The target is shikimate kinase from Paulinella, possibly a single domain of it: MQIGQVSKRLQGLSIYMVGIMGSGKSTVGKPLARLLNYTFIDTDKVIEEVTNSKIAEIFRDHGESYFRQLEQEVLKEVSQRHSLVIATGGGIVTSIENWGVMRQGIIIWLDLSPSIIKMRLRMDAIERPLITETNLETRLQELMKNRRPLYAEADLHILPANDSPEKVAQQIIEALPGIIKTPL

The starting design is a 70-residue minibinder: MSRRERRRLRRERLRREGYNRRVFRRKQRLFQDFEARNLESLSDEEFEEFQDVYQDLVILKLQRRFGPLR

Co-folded model of the target and the binder:
């Protein structure tokens, strides 16, 4: 199916990218939005711009509960517009209210292998001396264990492997017709 | 100054200064101008500008409610 046909068949349904940190939601989401002529937005980036604070600082200074409330409000705001590709935070799937919003569109799980995620996060953590290989691996394993059942409720399960963001975006385009054949 | 550099400075200003009604209304008009066009016809550069305008509107609207935490 041609890209233009897929975009028309979507009829303005927004696409929510879910997955653990380091899975490539924004790097894949941007080229996907361009292919669909959709608007791209990253909810974590919006949170940081609105608050003038990094996500880690918000967690440290205001707590997780405050961050989850803010995340929910940002998601509600961005969902007011259709025809979006929305990259979400890794924990967005832990709120029932967020699922109520995302299920109005198409939910795509980017399931990048733990070894690749670990490698990508280790490269970013070179300047974070309190993060050890054991600490990162243990935290990643626990996050994956607890969140995999939630991510699995997504409409589309994508395995990016080592493919480029553009190639993964094309993989998504090719898979979309299979899940939008029977509109509700 | 390049378009990329202007975008970076603009976003930094939004973070620092927060909600401004005049800025918000200007962004709304720009967004409406883009919406009146066929998005498929936009160059890649124009499409990036459209994305920036939309993102700025979302940020400004939420800044009105939340604002900086410091």

The site centres on a target strand carrying Thr39, Phe40 and Ile41, beside a helical surface containing Val46 and Val50. Charged target residues surround it, including Arg34, Glu49, Glu73, Glu77 and Arg81. The binder lays its third helix across this site, with support from its other helices and loops.

All structures and outcomes here are computed, with changes in binding reflecting how a model rates each predicted interface. Each round edits the baseline, the best design so far.

## Round 1

The edits are Glu40Gln and Leu69His. Glu40 rests against target Asn37, while Leu69 touches target Thr51, Ile58, His62 and Tyr66 and forms a backbone hydrogen bond with Thr51.

The predicted effect is negative, so the baseline stays. Gln40 still meets Asn37, but His69 finds no lasting partner. Loosening the binder's tail may contribute.

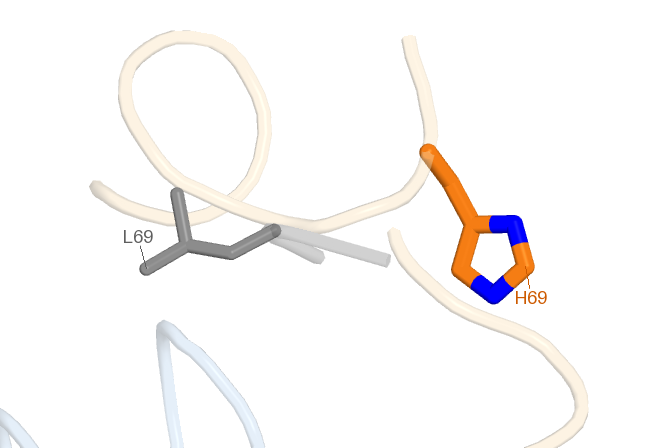
Leu69His is overlaid with no target residue near enough to draw; close-ups show old side chains in gray, new ones in orange and target residues in blue. Each close-up shows one of several predicted models, with close polar atoms joined by dashes; the discussion ignores those that don't recur across predictions.

## Round 2

Arg21Pro changes a residue with no stable target contact. Gln55Phe replaces one that touches target Ile41 and hydrogen-bonds to the backbone of target Phe40.

The modelled interface improves, and both edits join the baseline. Phe55 gives up the hydrogen bond but spreads over target Ile41, Lys45, Val46 and Glu49. Its ring probably covers their nonpolar carbons better than an amide can, although Pro21, still out of contact, could act indirectly.

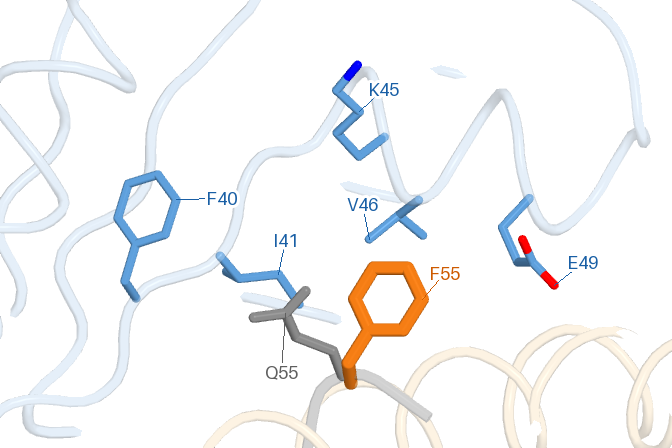
Gln55Phe is shown with target Phe40, Ile41, Lys45, Val46 and Glu49.

## Round 3

This round combines Arg11Glu, Arg15Tyr and Val58Ala. Both arginines touch target Glu49, with Arg15 forming a salt bridge and also reaching target Asn52. Val58 sits against target Ile41, Val46 and Val78.

The combination is expected to reduce affinity and is dropped. The binder shifts: Glu11 disengages, Tyr15 touches Glu49 without pairing charges, and Ala58 meets only target Glu77. Lost electrostatic attraction and thinner hydrophobic packing are both plausible causes.

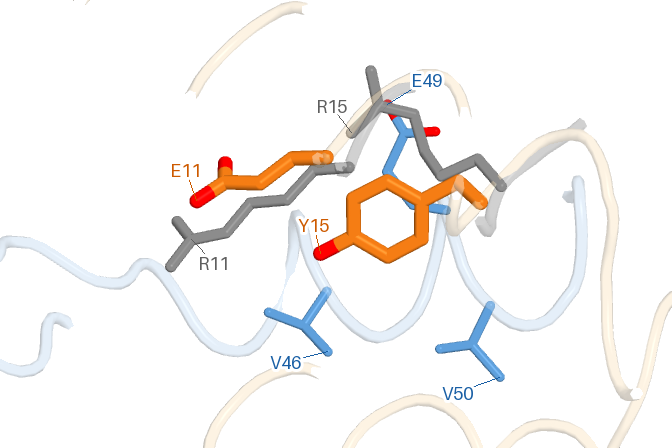
Arg15Tyr and Arg11Glu are overlaid near target Val46, Glu49 and Val50.

## Round 4

Next come Gln51Glu and Leu69Gln. Gln51 lies against target Thr39 and hydrogen-bonds to the target's Phe40 backbone; Leu69 now touches target Val50 and Thr51.

The modelled interface deteriorates, and neither edit is kept. Glu51 hydrogen-bonds to Thr39 instead of Phe40, and Gln69 comes away from the target. Glutamine can both donate and accept hydrogen bonds, whereas charged glutamate only accepts, which may matter beside the strand.

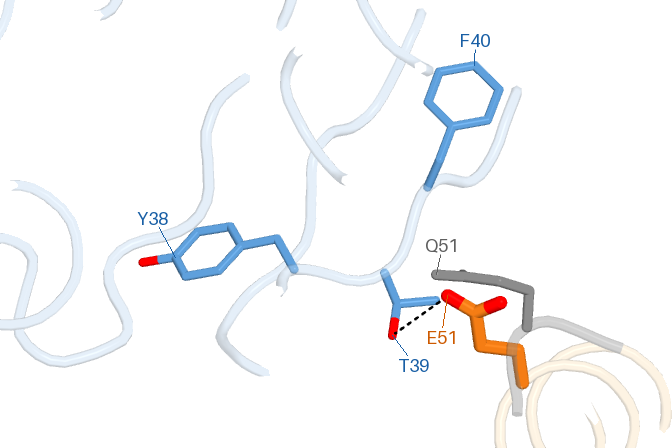
Gln51Glu is shown beside target Tyr38, Thr39 and Phe40.

## Round 5

Arg11Gln alters a contact with target Glu49, and Gln51Val alters the contact with target Thr39 and Phe40.

The predicted effect is strongly negative, leaving the baseline in place. No reliable binding arrangement emerges, so new contacts cannot be read. Valine's side chain cannot hydrogen-bond to the strand, which is one possible explanation.

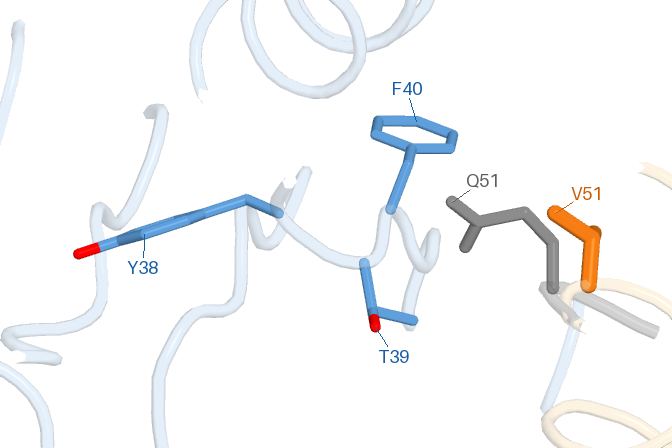
Gln51Val is placed on the baseline's pose beside target Tyr38, Thr39 and Phe40.

## Round 6

The edits are Glu40Ser, Asp44Tyr and Tyr54Gln. Glu40 hydrogen-bonds to target Asn37, and Asp44 pairs with target Arg34. Tyr54 contacts target Thr39, Ile41, Arg81 and Leu84, plus the Val78 backbone.

Expected affinity falls sharply, and the variant is discarded. The binder moves, Ser40 and Tyr44 lose their partners, and Gln54 reaches only target Arg81 and the His82 backbone. Giving up a salt bridge and central packing together probably destabilizes the arrangement.

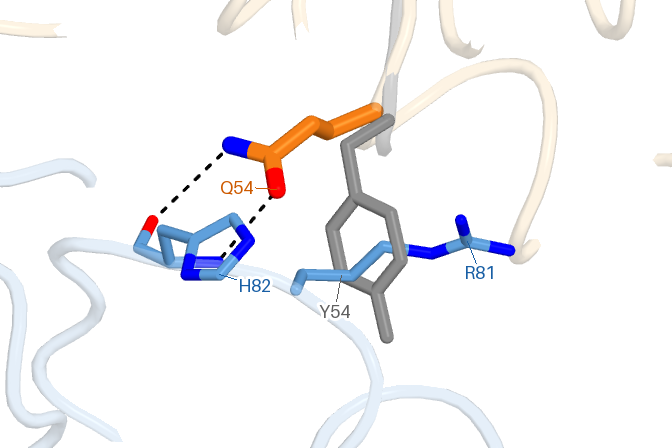
Tyr54Gln is overlaid beside target Arg81 and His82.

## Round 7

Gln51Tyr and Tyr54Asp change neighbours on the third helix. Both original residues touch target Thr39, with Gln51 bonded to target Phe40 and Tyr54 extending to target Ile41, Val78, Arg81 and Leu84.

The modelled interface deteriorates badly, so the baseline stands. In a shifted pose, Tyr51 retains Thr39 but loses the backbone bond. Asp54 forms a salt bridge with Arg81, yet seems too short to reach the strand as well.

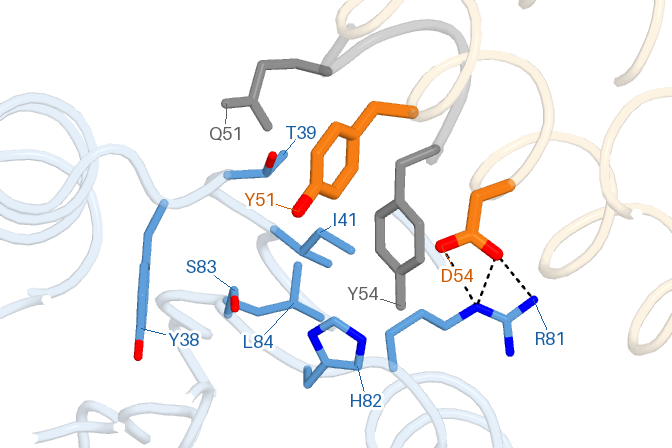
Tyr54Asp and Gln51Tyr are shown with target residues including Thr39, Ile41, Arg81 and Leu84.

## Round 8

Tyr19Phe, Glu40Gly and Leu69Arg all fall in loops. Tyr19 has no regular target partner, Glu40 bonds to target Asn37, and Leu69 touches target Val50 and Thr51.

The predicted effect is essentially neutral, and the baseline is retained. Phe19 and Arg69 stay clear of the target, while Gly40 only grazes Asn37. These peripheral contacts appear dispensable here, which cautions against blaming position 69 alone for earlier losses.

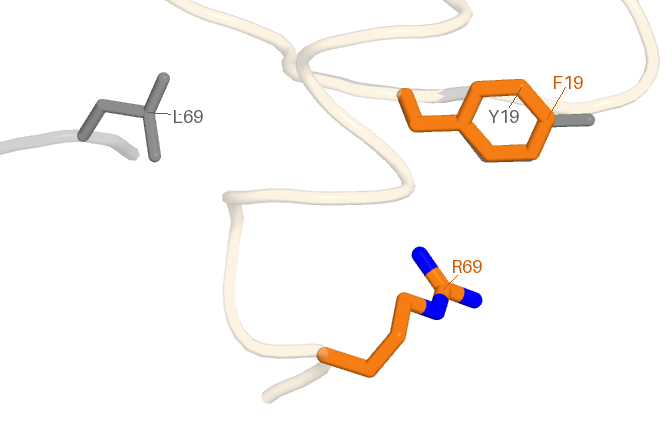
Leu69Arg and Tyr19Phe are overlaid, with no target residue near enough to draw.

## Round 9

Phe47Tyr adds a hydroxyl to a ring lying against target Arg34 and Asn37. Leu62Ile reshapes a side chain touching target Val50 and Glu77.

This pair is expected to enhance affinity and is carried forward. Tyr47 keeps Arg34 and hydrogen-bonds to the target's Tyr38 backbone, while Ile62 stays on Val50. Binder Phe50 also gains contact with target Thr39. The added bond is a plausible benefit, though the edits are not separated.

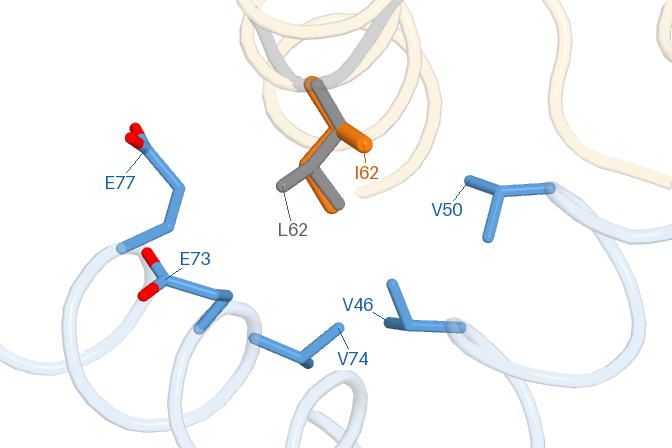
Leu62Ile is shown among target Val46, Val50, Glu73, Val74 and Glu77.

## Round 10

Arg15Lys and Asp44Ser each change a salt-bridging residue. Arg15 pairs with target Glu49 and touches target Asn52; Asp44 pairs with target Arg34.

The predicted effect is negative, and both edits are set aside. Lys15 still touches Glu49 and hydrogen-bonds to Asn52, while Ser44 hardly reaches Arg34. Neither salt bridge survives, suggesting that geometry matters as well as charge.

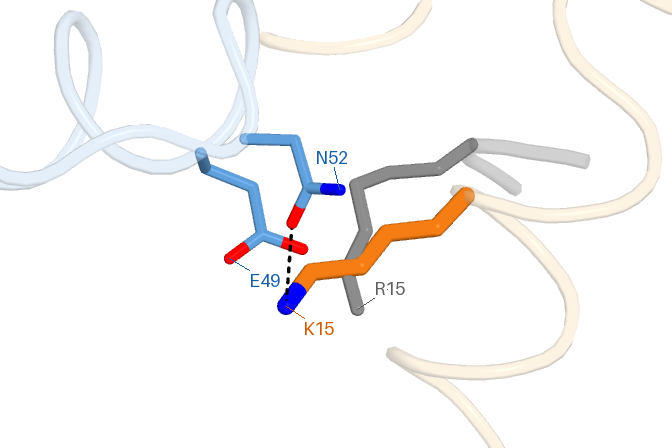
Arg15Lys is shown with target Glu49 and Asn52.

## Round 11

Val58Ala and Ile59Thr edit the middle of the interface. Val58 contacts target Ile41 and Val46, and Ile59 contacts target Val46, Glu49 and Val50.

With these edits the modelled interface deteriorates, so the baseline holds. Ala58 merely brushes Ile41, and Thr59 keeps Glu49 and Val50. Both lose Val46, so the smaller side chains probably leave this hydrophobic patch poorly covered.

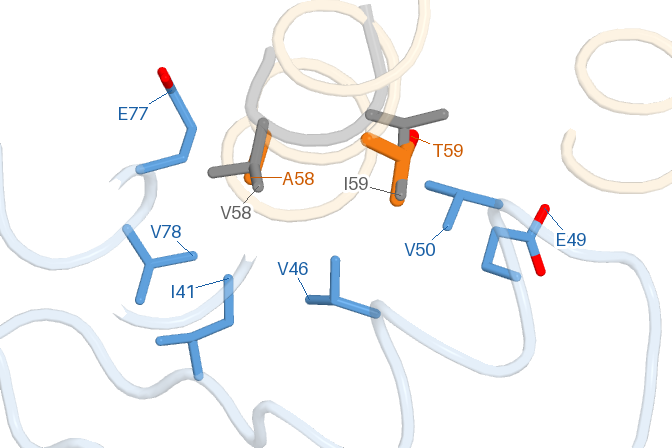
Ile59Thr and Val58Ala are shown with target residues including Ile41, Val46, Glu49 and Val50.

## Round 12

Leu42Asp changes a loop residue whose backbone bonds to target Arg34. Tyr54Leu replaces the ring spanning target Thr39, Ile41, Arg81 and Leu84.

The pair is expected to reduce affinity greatly and is rejected. The binder repositions, Asp42 detaches, and Leu54 keeps only Ile41. Hydrophobicity alone may be insufficient at position 54, though the disturbed loop could also be responsible.

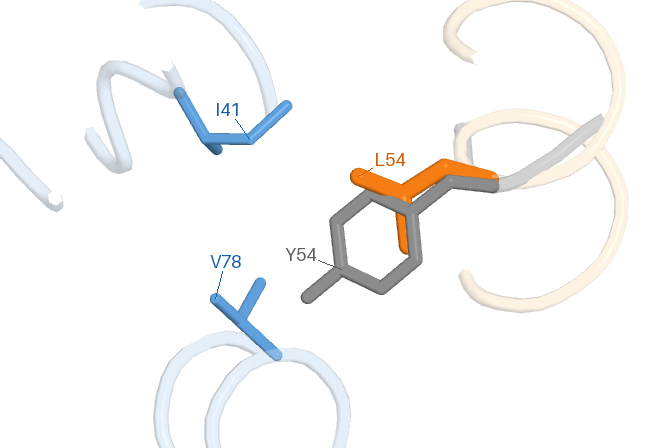
Tyr54Leu is overlaid beside target Ile41 and Val78.

## Round 13

Arg15Glu reverses the charge facing target Glu49 and Asn52. Tyr47Phe restores the starting residue where tyrosine touches target Arg34 and bonds to the target's Tyr38 backbone.

The predicted effect is negative; Arg15 and Tyr47 stay. Glu15 only skims Asn52, probably repelled by Glu49. Phe47 still lies against Arg34 but lacks the hydroxyl needed for the backbone bond.

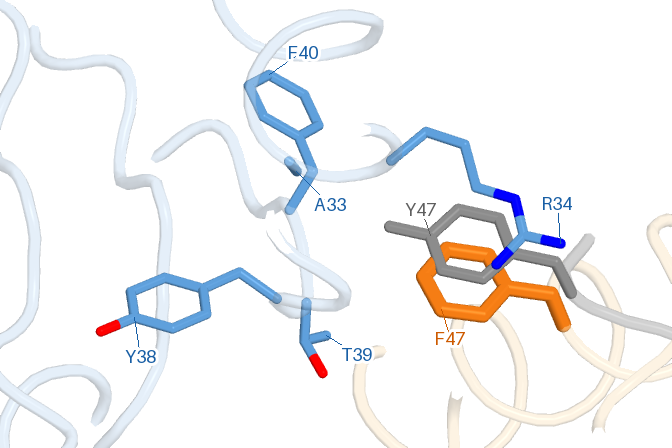
Tyr47Phe is shown with target Ala33, Arg34, Tyr38, Thr39 and Phe40.

## Round 14

Glu40Thr and Ser43Tyr alter the loop before the third helix. Glu40 touches target Asn37, and Ser43 lightly brushes target Arg34.

The modelled interface deteriorates severely, and the baseline is unchanged. The binder cannot be placed with confidence, and the modest original contacts do not explain why. Serine often caps the start of a helix, so its replacement might disturb the binder itself.

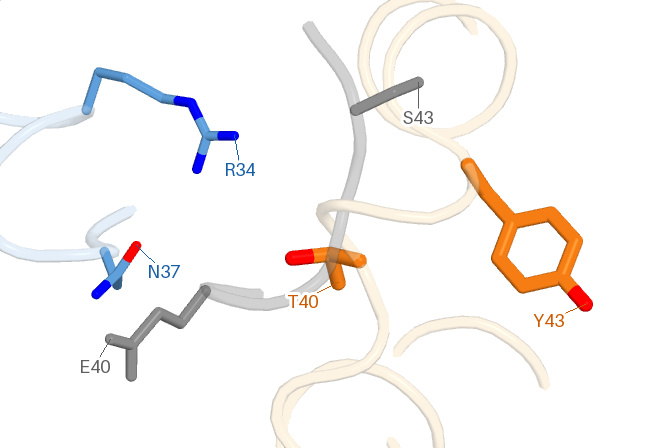
Glu40Thr and Ser43Tyr are placed on the baseline's pose near target Arg34 and Asn37.

## Round 15

Asn38Gly changes a loop residue without a persistent target contact. Tyr54Glu replaces the ring against target Thr39, Ile41, Arg81 and Leu84.

The predicted effect is positive, and both edits enter the baseline. Glu54 hydrogen-bonds to Thr39 and forms a salt bridge with Arg81, which binder Glu35 leaves for target His82. Glutamate seems to combine the charge glutamine lacks with the reach aspartate lacks. Gly38 makes no contact but may help the loop adjust.

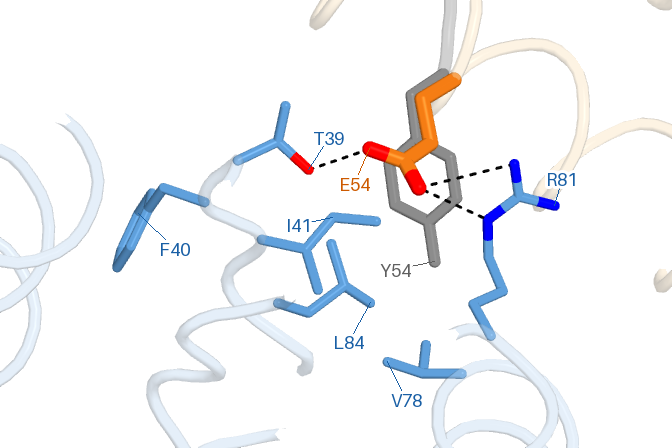
Tyr54Glu is shown with target residues including Thr39, Ile41, Arg81 and Leu84.

## Round 16

The edits are Tyr47Trp and Gln51Trp. Tyr47 touches target Arg34 and Gln51 touches target Thr39, and they bond to the target backbone at Tyr38 and Phe40, respectively.

Expected affinity drops steeply, so neither edit is adopted. Trp47 meets target Arg34 and Asn37. Trp51 stretches across target Lys30, Ala33, Arg34, Thr39 and Phe40 and takes over the Tyr38 bond. Broader contact apparently fails to compensate for disrupting the original hydrogen bonds.

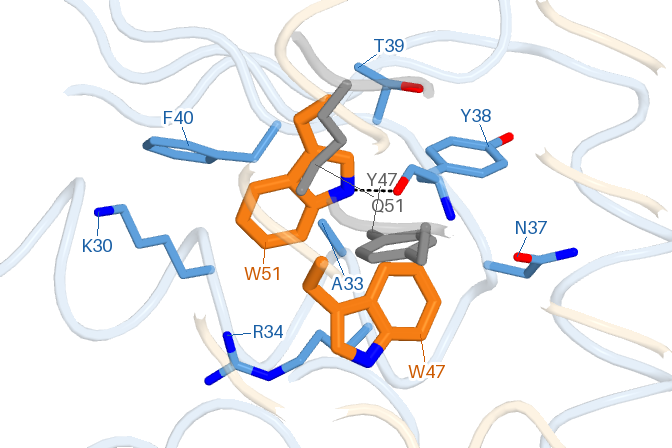
Gln51Trp and Tyr47Trp are shown with target residues including Lys30, Arg34, Tyr38 and Phe40.

## Round 17

This round combines Arg11Leu, Phe50Met and Arg70Leu. Arg11 touches target Glu49, Phe50 touches target Thr39, and the terminal Arg70 has no settled partner.

The modelled interface improves, making this the new baseline. Leu11 and Met50 preserve their predecessors' contacts, while Leu70 settles against target His62 and Tyr66. Leucine on these rings may secure the tail, though credit cannot be assigned to one edit.

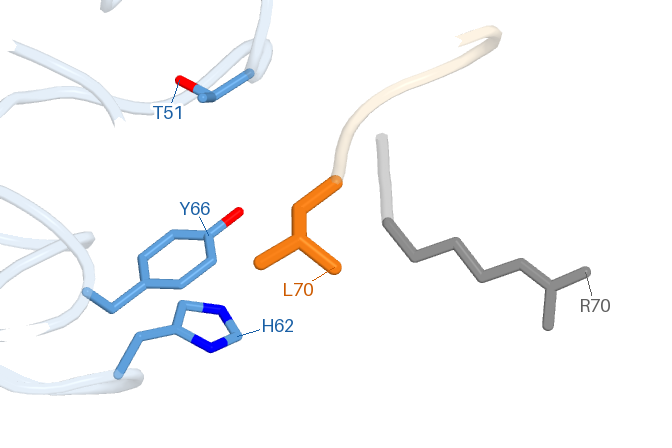
Arg70Leu is shown with target Thr51, His62 and Tyr66.

## Round 18

Gln51Ser changes the residue touching target Thr39 and bonded to target Phe40. Glu54Trp changes the one linking target Thr39 and Arg81 while contacting target Ile41 and Leu84.

The predicted effect is strongly negative, and the baseline remains. The pose changes: Ser51 bonds to Arg81, and Trp54 lies against target Ile41, Val78, Arg81 and Leu84. Both leave Thr39, and the lost polar links probably outweigh the added bulk.

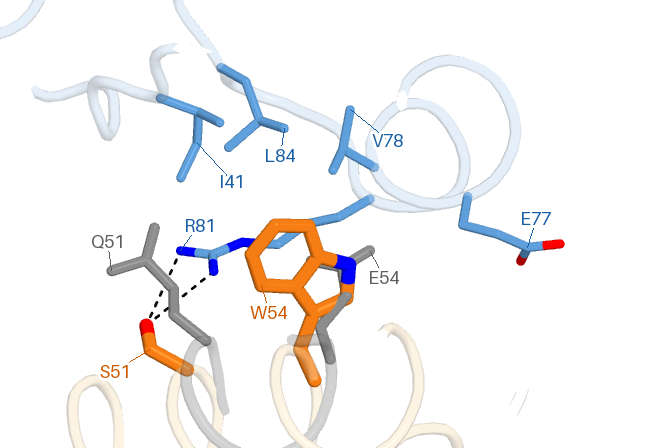
Glu54Trp and Gln51Ser are overlaid near target Ile41, Glu77, Val78, Arg81 and Leu84.

## What the target wants

The best design comes from round 17 and carries Arg11Leu, Arg21Pro, Asn38Gly, Phe47Tyr, Phe50Met, Tyr54Glu, Gln55Phe, Leu62Ile and Arg70Leu. Its interface is confidently modelled and predicted to be far better than the starting one.

Its sequence is: MSRRERRRLRLERLRREGYNPRVFRRKQRLFQDFEARGLESLSDEEYEEMQDVEFDLVILKIQRRFGPLL

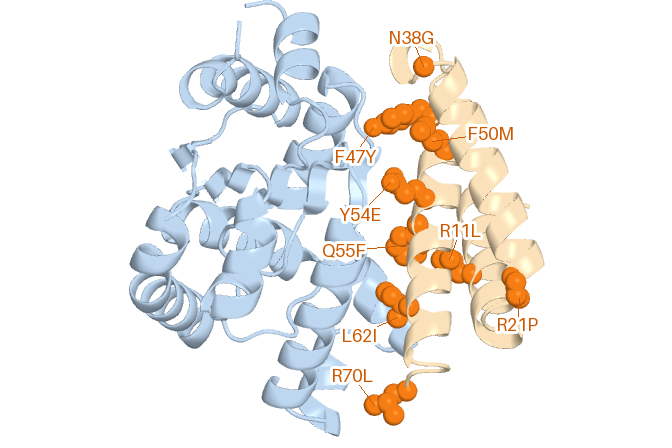
The whole complex shows the target in pale blue, the binder in pale orange and side chains that differ from the start as orange spheres.

Along the target strand, the predictions favor well-placed polar groups: binder Tyr47 and Gln51 bonding to the backbone, and Glu54 linking target Thr39 and Arg81. Over target Val46 and Val50, they favor hydrophobic coverage from binder Phe55, Val58, Ile59 and Ile62, with Leu70 farther out on target His62 and Tyr66.

At the rim, they favor complementary charges: binder Arg15 against target Glu49, and binder Asp44 against target Arg34. Binder Lys61 and Arg65 also pair with target Glu77 and Glu73, but are never varied.

The predictions argue against replacing binder Gln51, shrinking the hydrophobic centre, placing acids opposite target Glu49, or trading the strand's polar partners for tryptophan. Because every round combines edits, these preferences remain inferences about individual positions.